# Helical minibinders against a bacterial DUF47 family protein

A phenylalanine at the end of a helix stood out on this face of the target, a bacterial DUF47 family protein, with nonpolar side chains around it and arginines and acids beyond. The starting design was a 92-residue minibinder that met it mainly through its second and fourth helices. Every statement about binding here comes from a computer's assessment of a predicted structure, and nothing was measured.

Target sequence: MNAVKKTRQRIQDLFSRKPNRFIARLLQQSAIVVEGTQALIDYMDKPSKKNAALVRDYEKQADEVRRILIDELNRTFVTPIDREDLFGLSRAIDDIMDYAYSTTNEMDILNVAPNDYLRAMAVLLHNGAEEIHLAMERLEHHPNVADTHAVRVKAIENNMDVLYAEALAHLFDDPRSLKDVVNMLKLREIYRHMFHAVGSTDQAANYINDIVMKFY

Starting binder: MDKKFFKKLFISLLKLIVKLLQSPSLINILYAVVLAKELFDIFFEDAKARAKRKSKSKSNKDSKSSSPRRRAMYAKIAPTMISRVRKFLRRQ

Computed backbone of the complex, before any changes:
Amino acid sequence: MNAVKKTRQRIQDLFSRKPNRFIARLLQQSAIVVEGTQALIDYMDKPSKKNAALVRDYEKQADEVRRILIDELNRTFVTPIDREDLFGLSRAIDDIMDYAYSTTNEMDILNVAPNDYLRAMAVLLHNGAEEIHLAMERLEHHPNVADTHAVRVKAIENNMDVLYAEALAHLFDDPRSLKDVVNMLKLREIYRHMFHAVGSTDQAANYINDIVMKFY
Amino acid sequence: MDKKFFKKLFISLLKLIVKLLQSPSLINILYAVVLAKELFDIFFEDAKARAKRKSKSKSNKDSKSSSPRRRAMYAKIAPTMISRVRKFLRRQ
Repeated sequence: MNAVKKTRQRIQDLFSRKPNRFIARLLQQSAIVVEGTQALIDYMDKPSKKNAALVRDYEKQADEVRRILIDELNRTFVTPIDREDLFGLSRAIDDIMDYAYSTTNEMDILNVAPNDYLRAMAVLLHNGAEEIHLAMERLEHHPNVADTHAVRVKAIENNMDVLYAEALAHLFDDPRSLKDVVNMLKLREIYRHMFHAVGSTDQAANYINDIVMKFY
Repeated sequence: MDKKFFKKLFISLLKLIVKLLQSPSLINILYAVVLAKELFDIFFEDAKARAKRKSKSKSNKDSKSSSPRRRAMYAKIAPTMISRVRKFLRRQ
């Protein structure tokens, strides 16, 4: 039993693909981004300094995981998964939180209240982050399923494009006062952060697709 | 992508910016700033993306799919945006 089982296990280890530590870091990073985009939704429902600080704290946590991944990649001579795809995917995931933080930070500093467009955009971003995290969970064992989640992210980006167009069109509708135009300037920048955040989810989906096609 | 459409859009936005500045109130100046930012975003987004590079991966280059999608979105909203600026100018 012991000698035969040990030999069989050594053979299985040679032919099995062990989880990549870089995929484990990406899974960790994407999990934090799911929580951070939920904190963004919570801020849009009830804006406060406390809720803004939660988004900032999740951005810091996600950035820390990314820095660790970059350091590990830089110290690894050979990576079976394309190094450029790993860097790009990690950057795209981090950009989601970076833009989410920029959104809440600027809303807080500029005293901009949430509106229905921003609440809907936050939900779309969170849904995109969830699809990316689900893709990370499936990448090592079910790569074709991971790619299906990446495809769903592209549908979410299409929905953001429609929503952003509606928000911009509403923004330009007949300002009547200086306060209205100042609010246009503030809201325009905030909407652009959310648009770019969802664009970062699409970039992540593209890297997921590339990894699946190239390696799995 | 229709080069004629985007050339016409560029000229239309510039004309609207000039019209706003011909009557230089603080409202009109700020509205012109908003339009100038949109013009920059429509036509010069790649330069903006490069200016924001900090600790980025090797793959920080803007993708082709991102640029055509952004341009298609602006083509969709541009007539509404121009119409609303013209409506604002008529009320002046």

That phenylalanine was the target's F172. A script chose the changes, all in the binder, and each trial was built on and compared with the incumbent, the best design up to that point.

## The charged margins

Trial 1 made K37D/S57Q. On binder helix 2, K37 lay against the target's L185 and R188, hydrogen-bonded to R188 through the backbone and paired with E189, while loop residue S57 grazed the target's R91. The variant's affinity was estimated to be close to the incumbent's, and the starting design stayed. D37 formed a salt bridge with R188 but gave up L185 and E189, and Q57 remained peripheral. Relieving the repulsion between lysine and arginine may simply have offset the lost contacts.

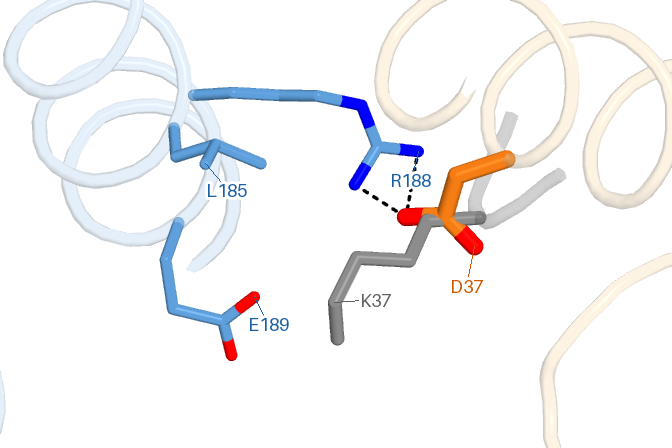
K37D beside target L185, R188 and E189, with the old side chain gray, the new one orange and the target's residues blue. In every panel, a dashed line is a polar contact in that particular model; the text follows the consensus of the predictions, so the two can differ.

Trial 2 made R69Y/R84M on helix 4. R69 formed salt bridges with the target's E157 and D161. R84 paired with target D173, touched F172 and hydrogen-bonded to the backbone of A169. Together the changes were predicted to impair binding, and they were dropped. The variant could not be placed reliably on the target. Both replacements removed a positive charge facing acids, so either could have been responsible.

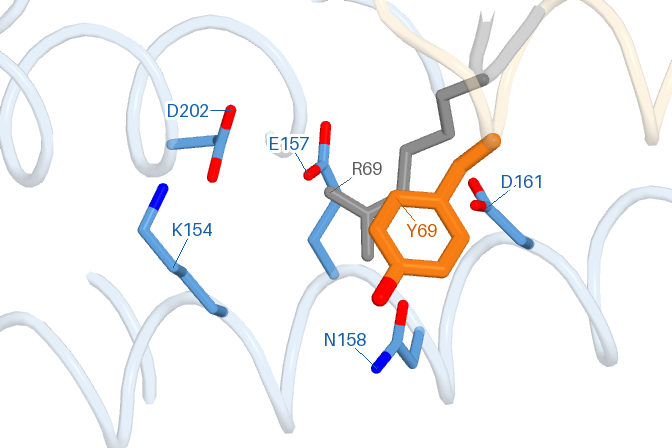
R69Y with target E157, D161 and neighboring residues.

Trial 3 made D41K/K58R. D41, on helix 2, bridged the target's R188 and R192, and loop residue K58 rested against target E84. According to the model, the pair likely diminished binding, and it was set aside. No dependable complex emerged. K58R preserved its charge, so the likelier cause was D41K, which put a positive group where an acid had complemented the arginines.

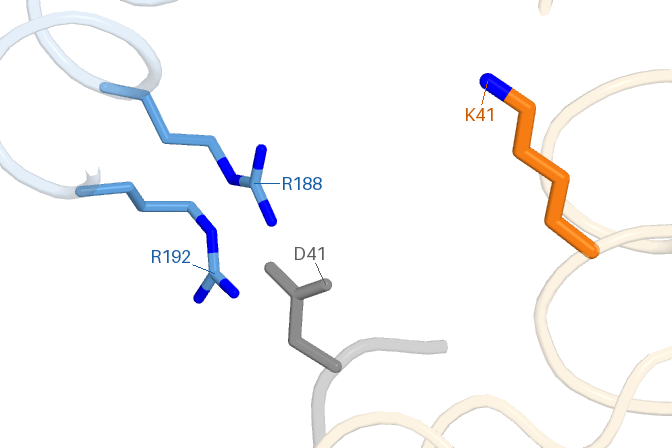
D41K with target R188 and R192.

## Helix 2 and the surface around F172

Trial 4 made L35Q alone, replacing a helix 2 leucine that lay against the target's F172. The model indicated impaired binding, so leucine stayed. The variant's position on the target was uncertain. Glutamine is similar in size but ends in a polar amide, which suggested that this side of the ring needed nonpolar cover.

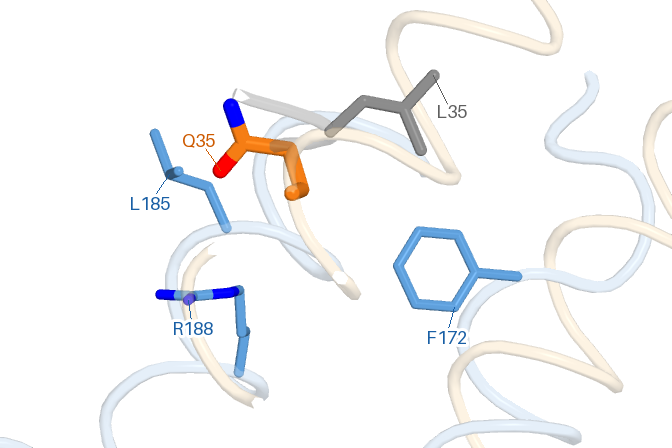
L35Q with target F172, L185 and R188.

Trial 5 made I27E/E38I/R84N. I27 touched the target's S177 and L178, E38 touched F172 and paired with R188, and R84 held A169, F172 and D173. Estimated affinity fell below the incumbent's, and the changes were discarded. With no trustworthy binding arrangement to inspect, several explanations remained: an acid on a nonpolar contact, no polar partner at position 38 for R188, or an asparagine too short and neutral to replace arginine.

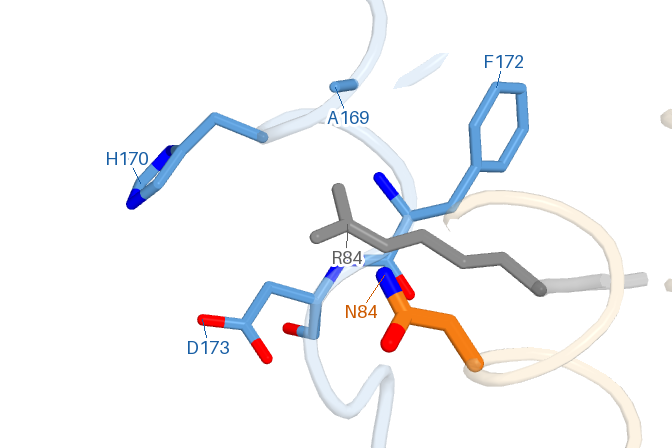
R84N with target A169, H170, F172 and D173.

Trial 6 made L30I/Y31M/K76W. L30 contacted the target's L178 and V181. Y31 nestled among F172, P175 and M184 and hydrogen-bonded to the F172 backbone, while K76, on helix 4, only brushed target V162. Introducing all three was predicted to weaken binding, and none was kept. The model found no convincing placement. Methionine could not reproduce the tyrosine's hydrogen bond, although the branched isoleucine or bulky tryptophan might also have interfered.

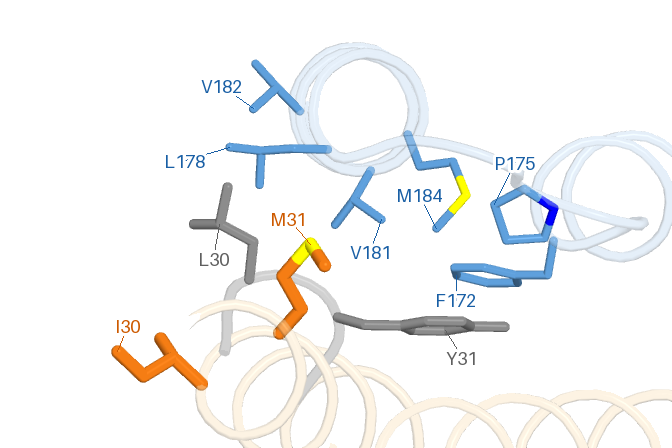
Y31M and L30I with target F172, P175, L178, V181, V182 and M184.

Trial 7 made I27L/S59D. I27 sat against the target's S177 and L178, and loop residue S59 hydrogen-bonded to target Y207. The model suggested little effect on binding, and the incumbent stood. L27 kept both contacts and reached V181, while D59 had no lasting partner. Elsewhere, binder D41 came near the like-charged E189, and binder K87 lost its contact with D174. Position 27 apparently accepted either aliphatic shape, and the loop's hydrogen bond seemed dispensable.

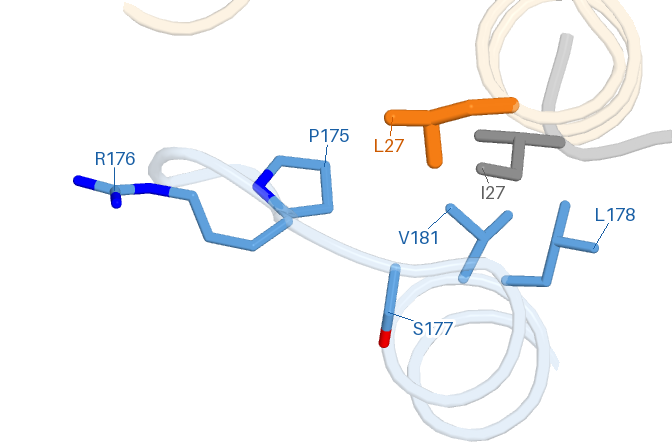
I27L with target S177, L178, V181 and nearby residues.

Trial 8 made Y31V/E45G. Y31 supplied its ring and hydrogen bond at the target's F172, and E45, in the loop after helix 2, paired with target R192. The prediction was impaired binding, and the pair was dropped. No reliable complex was obtained. Valine lacked the tyrosine's reach and hydroxyl, while glycine removed a salt bridge and probably loosened the loop. Their effects could not be separated.

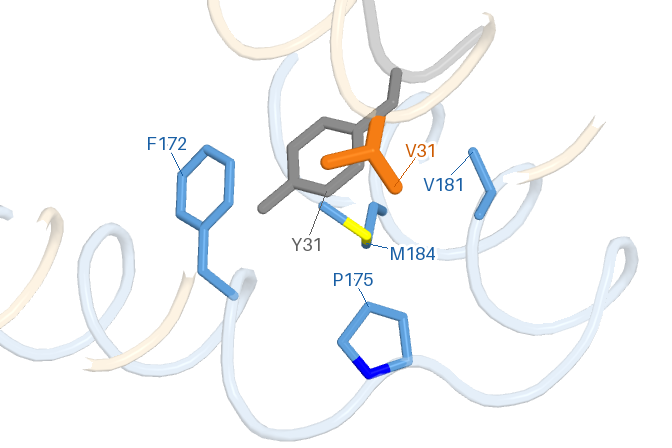
Y31V with target F172, P175, V181 and M184.

Trial 9 made K37L/M81L. K37 lay by the target's L185, attracted to E189 but close to the positive R188, and M81 met F172 from helix 4. Affinity was estimated to be higher than the incumbent's, and this variant replaced it. L37 retained its contact and backbone hydrogen bond with R188, losing L185 and E189, and L81 still covered F172. Binder E38 also gained L168, and binder M73 gained A165. Removing the repulsion may have helped, but aspartate had also removed it in trial 1 without a predicted gain. Leucine's nonpolar character or helix preference, or a better fit at position 81, could have made the difference.

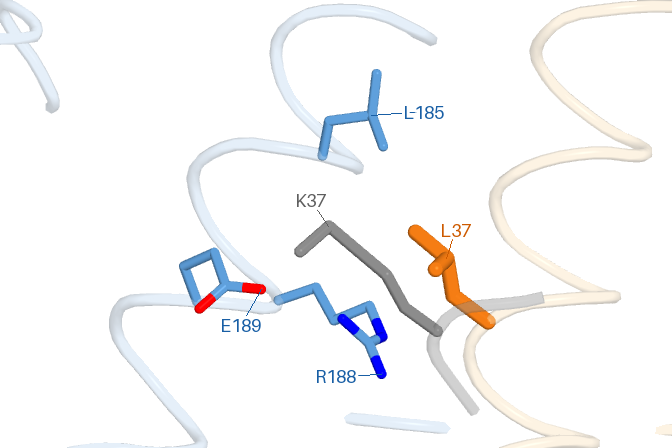
K37L with target L185, R188 and E189.

Trial 10 made L26P, at a helix 2 residue touching the target's L178. This change was predicted to leave binding about the same and was not adopted. P26 still touched L178. Binder I27 and Y31 gained V181, L30 gained V182, and E38 lost L168. Proline disrupts the middle of a helix but often suits its beginning, which may explain the tolerance here.

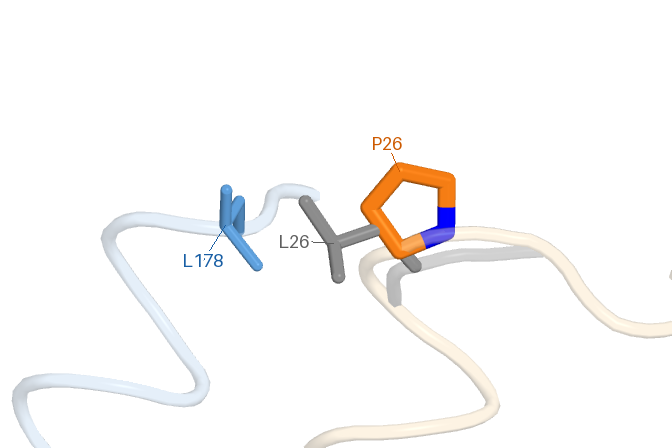
L26P with target L178.

Trial 11 made Y31F, removing only the hydroxyl from the tyrosine that contacted the target's F172, P175 and M184. By the model's account this likely diminished binding, so tyrosine stayed. F31 kept those ring contacts but lost the hydrogen bond to the F172 backbone. Binder E38 also lost L168, and binder K87 lost its salt bridge with D173. This isolated change pointed to the hydrogen bond as a real contributor, a reading consistent with the methionine and valine variants.

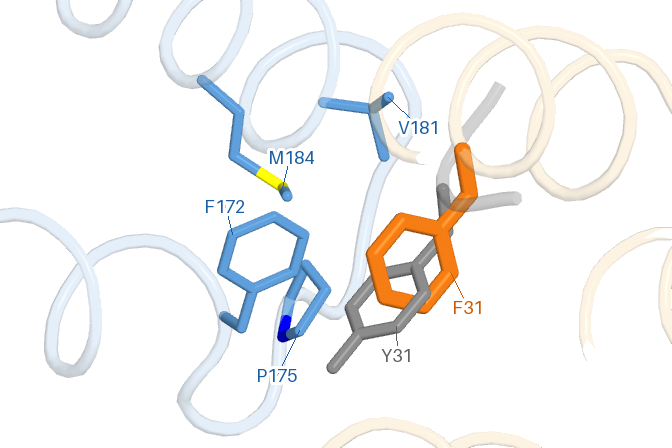
Y31F with target F172, P175, V181 and M184.

## The arginine patch and its neighbors

Trial 12 made S66K/R70K on helix 4. S66 had no regular partner, and R70 lay against the target's F195. The model returned essentially unaltered binding, leaving the incumbent in place. K66 formed a salt bridge with target D202, while K70 kept F195 but approached the positive R192. Attraction and repulsion may have cancelled, or both may have been too exposed to matter.

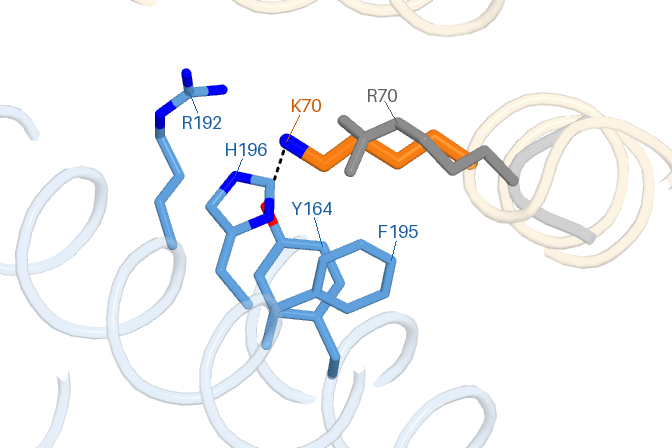
R70K with target Y164, R192, F195 and H196.

Trial 13 made V34A/E38Q on helix 2. V34 contacted the target's F172, M184 and L185, while E38 touched L168 and F172 and formed a salt bridge with R188. The variant's estimated affinity exceeded the incumbent's, and both changes were carried forward. A34 kept the valine's partners. Q38 kept L168 and F172 and hydrogen-bonded to R188, and binder L30 gained L185. Alanine may have let the helix settle closer, and a neutral amide may have been easier to bury beside F172 than an acid. Neither was tested alone, but the salt bridge at position 38 was evidently not essential.

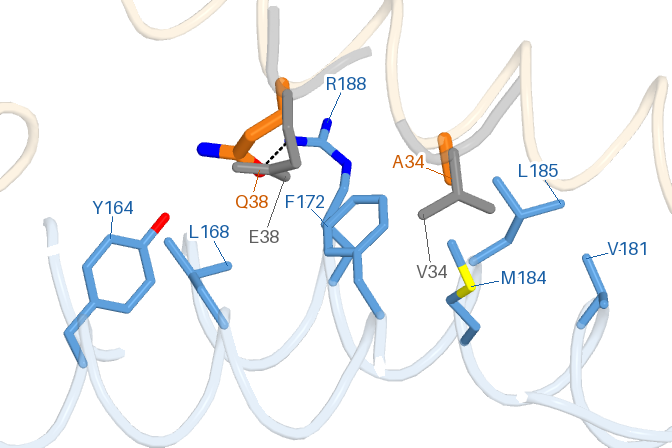
V34A and E38Q with target L168, F172, M184, L185, R188 and nearby residues.

## Helix 4, the linker and the target's loop

Trial 14 made L30N/K64Y/R91E. L30 contacted the target's V181 and L185, and K64 had no consistent partner. Binder R91 touched D174 and R176 in the target's loop, forming a salt bridge with the former. The combination was predicted to impair binding severely and was discarded. The model could not settle on a bound arrangement. Asparagine put a polar group on a nonpolar patch and glutamate reversed the charge facing D174, both plausible causes, though K64Y could not be excluded.

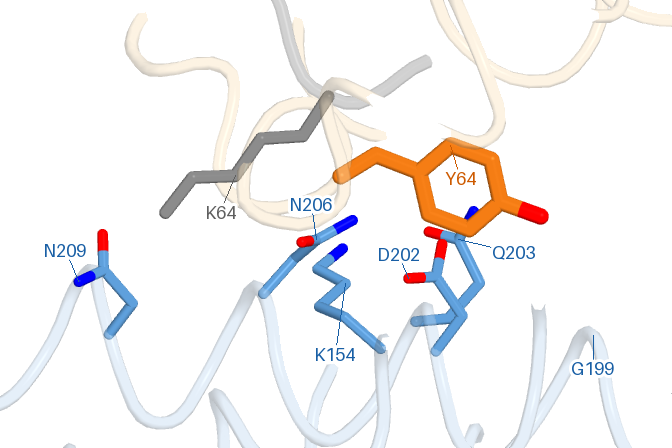
K64Y with target D202, Q203, N206 and surrounding residues.

Trial 15 made K56R in the binder's linker between helices 3 and 4, where the lysine had no persistent target contact. The model suggested that binding was likely unchanged, and the incumbent remained. R56 hydrogen-bonded to the target's Y207. As in trial 7, a bond from this loop to Y207 seemed to count for little, perhaps because water competed for it.

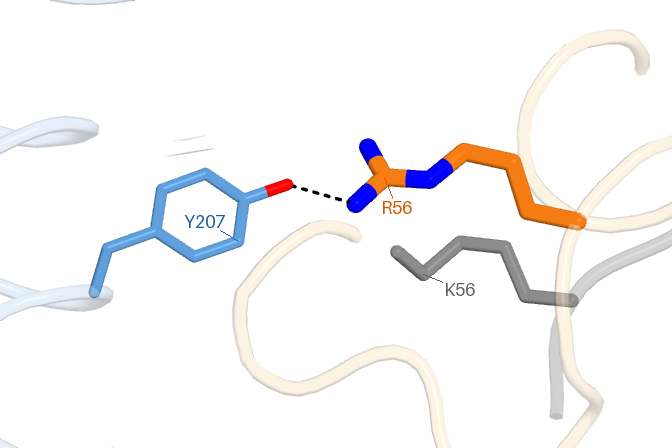
K56R with target Y207.

Trial 16 made Y31T/R69K/F88W. Y31 was hydrogen-bonded at the target's F172, R69 paired with E157 and D161 and touched F195, and F88 lay against P175. The model predicted greatly impaired binding, and the changes were dropped. No credible placement resulted. Threonine has a hydroxyl, but it was probably too short to make the tyrosine's bond and offered no ring. The two more conservative changes may have added to the loss.

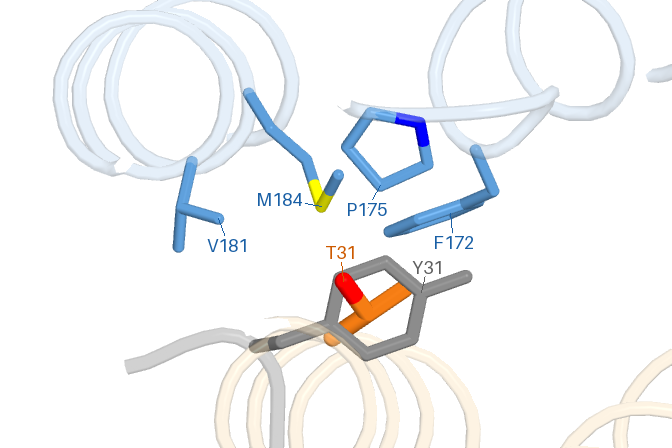
Y31T with target F172, P175, V181 and M184.

Trial 17 made N60H/Y74F/R91K on helix 4. N60 had no stable contact, Y74 skimmed the target's Y164 and L168, and binder R91 paired with D174 while touching R176. Affinity was estimated above the incumbent's, so this variant took over. Neither H60 nor F74 held a target contact, and K91 kept the D174 salt bridge, still near R176 but no longer pressed against it. The binder shifted: its D46 paired with target R192, its K48 paired with D98, and its Q38 settled against R188. Meanwhile, binder A34 lost L185, D41 lost its R192 salt bridge and R70 lost F195. The repositioning may have been the benefit, but no single change could be credited.

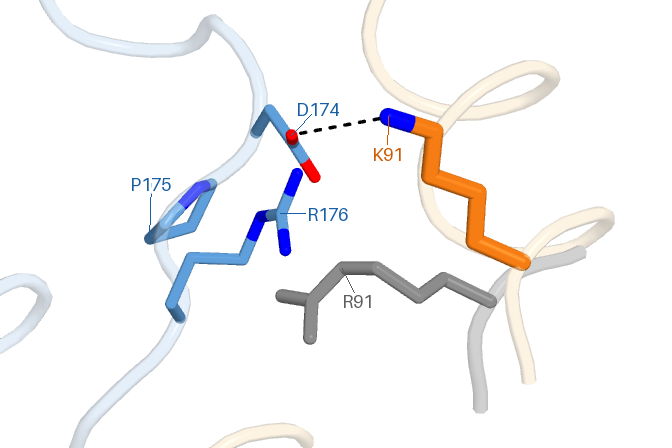
Binder R91K with target D174, P175 and R176.

Trial 18 made P68K, at a helix 4 proline with no steady hold on the target. The change was predicted to improve binding and was kept. K68 made no lasting contact either. However, binder D46 gained a hydrogen bond to target Y99 and a contact with H196, and binder K52 reached the target's R91. The effect was presumably indirect: removing proline may have regularized helix 4 and repositioned the segment before it.

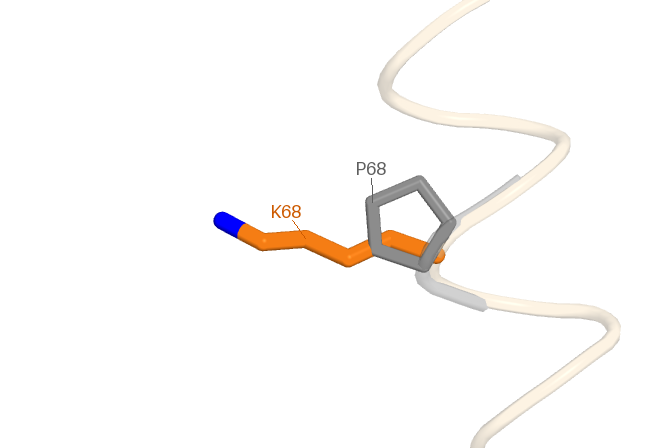
P68K, with no target residue close enough to be drawn.

## The interface as a whole

The best design was the trial 18 variant, carrying V34A/K37L/E38Q/N60H/P68K/Y74F/M81L/R91K. Its predicted binding was far better than the starting design's, and its interface was modelled with confidence.

Final binder: MDKKFFKKLFISLLKLIVKLLQSPSLINILYAVALALQLFDIFFEDAKARAKRKSKSKSHKDSKSSSKRRRAMFAKIAPTLISRVRKFLRKQ

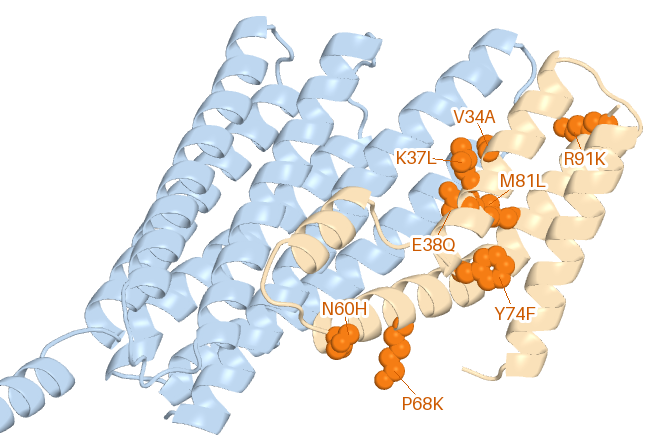
The whole final complex, with the target pale blue, the binder pale orange and side chains that differ from the start as orange spheres.

The predictions favored enclosing the target's F172. The clearest preferences were tyrosine at binder position 31, supplying both a ring and a hydrogen bond to the target backbone, and nonpolar leucine at 35. Alanine at 34 with glutamine at 38, and leucines at 37 and 81, were favored as pairs. Aliphatic residues at 27 and 30 suited the target's L178, V181 and L185 patch, while position 26 tolerated proline.

Around that core, the predictions favored complementary charges, though the evidence came from combined changes: an acid at binder 41 facing R188, arginine at 69 facing E157 and D161, arginine at 84 facing D173, and a basic residue at 91 facing D174. They also favored lysine over proline at 68, away from the target. Extra polar contacts from positions 56 and 66 brought no evident predicted gain. What they advised against was replacing Y31, putting polar groups on the nonpolar contacts, and removing or reversing those complementary charges.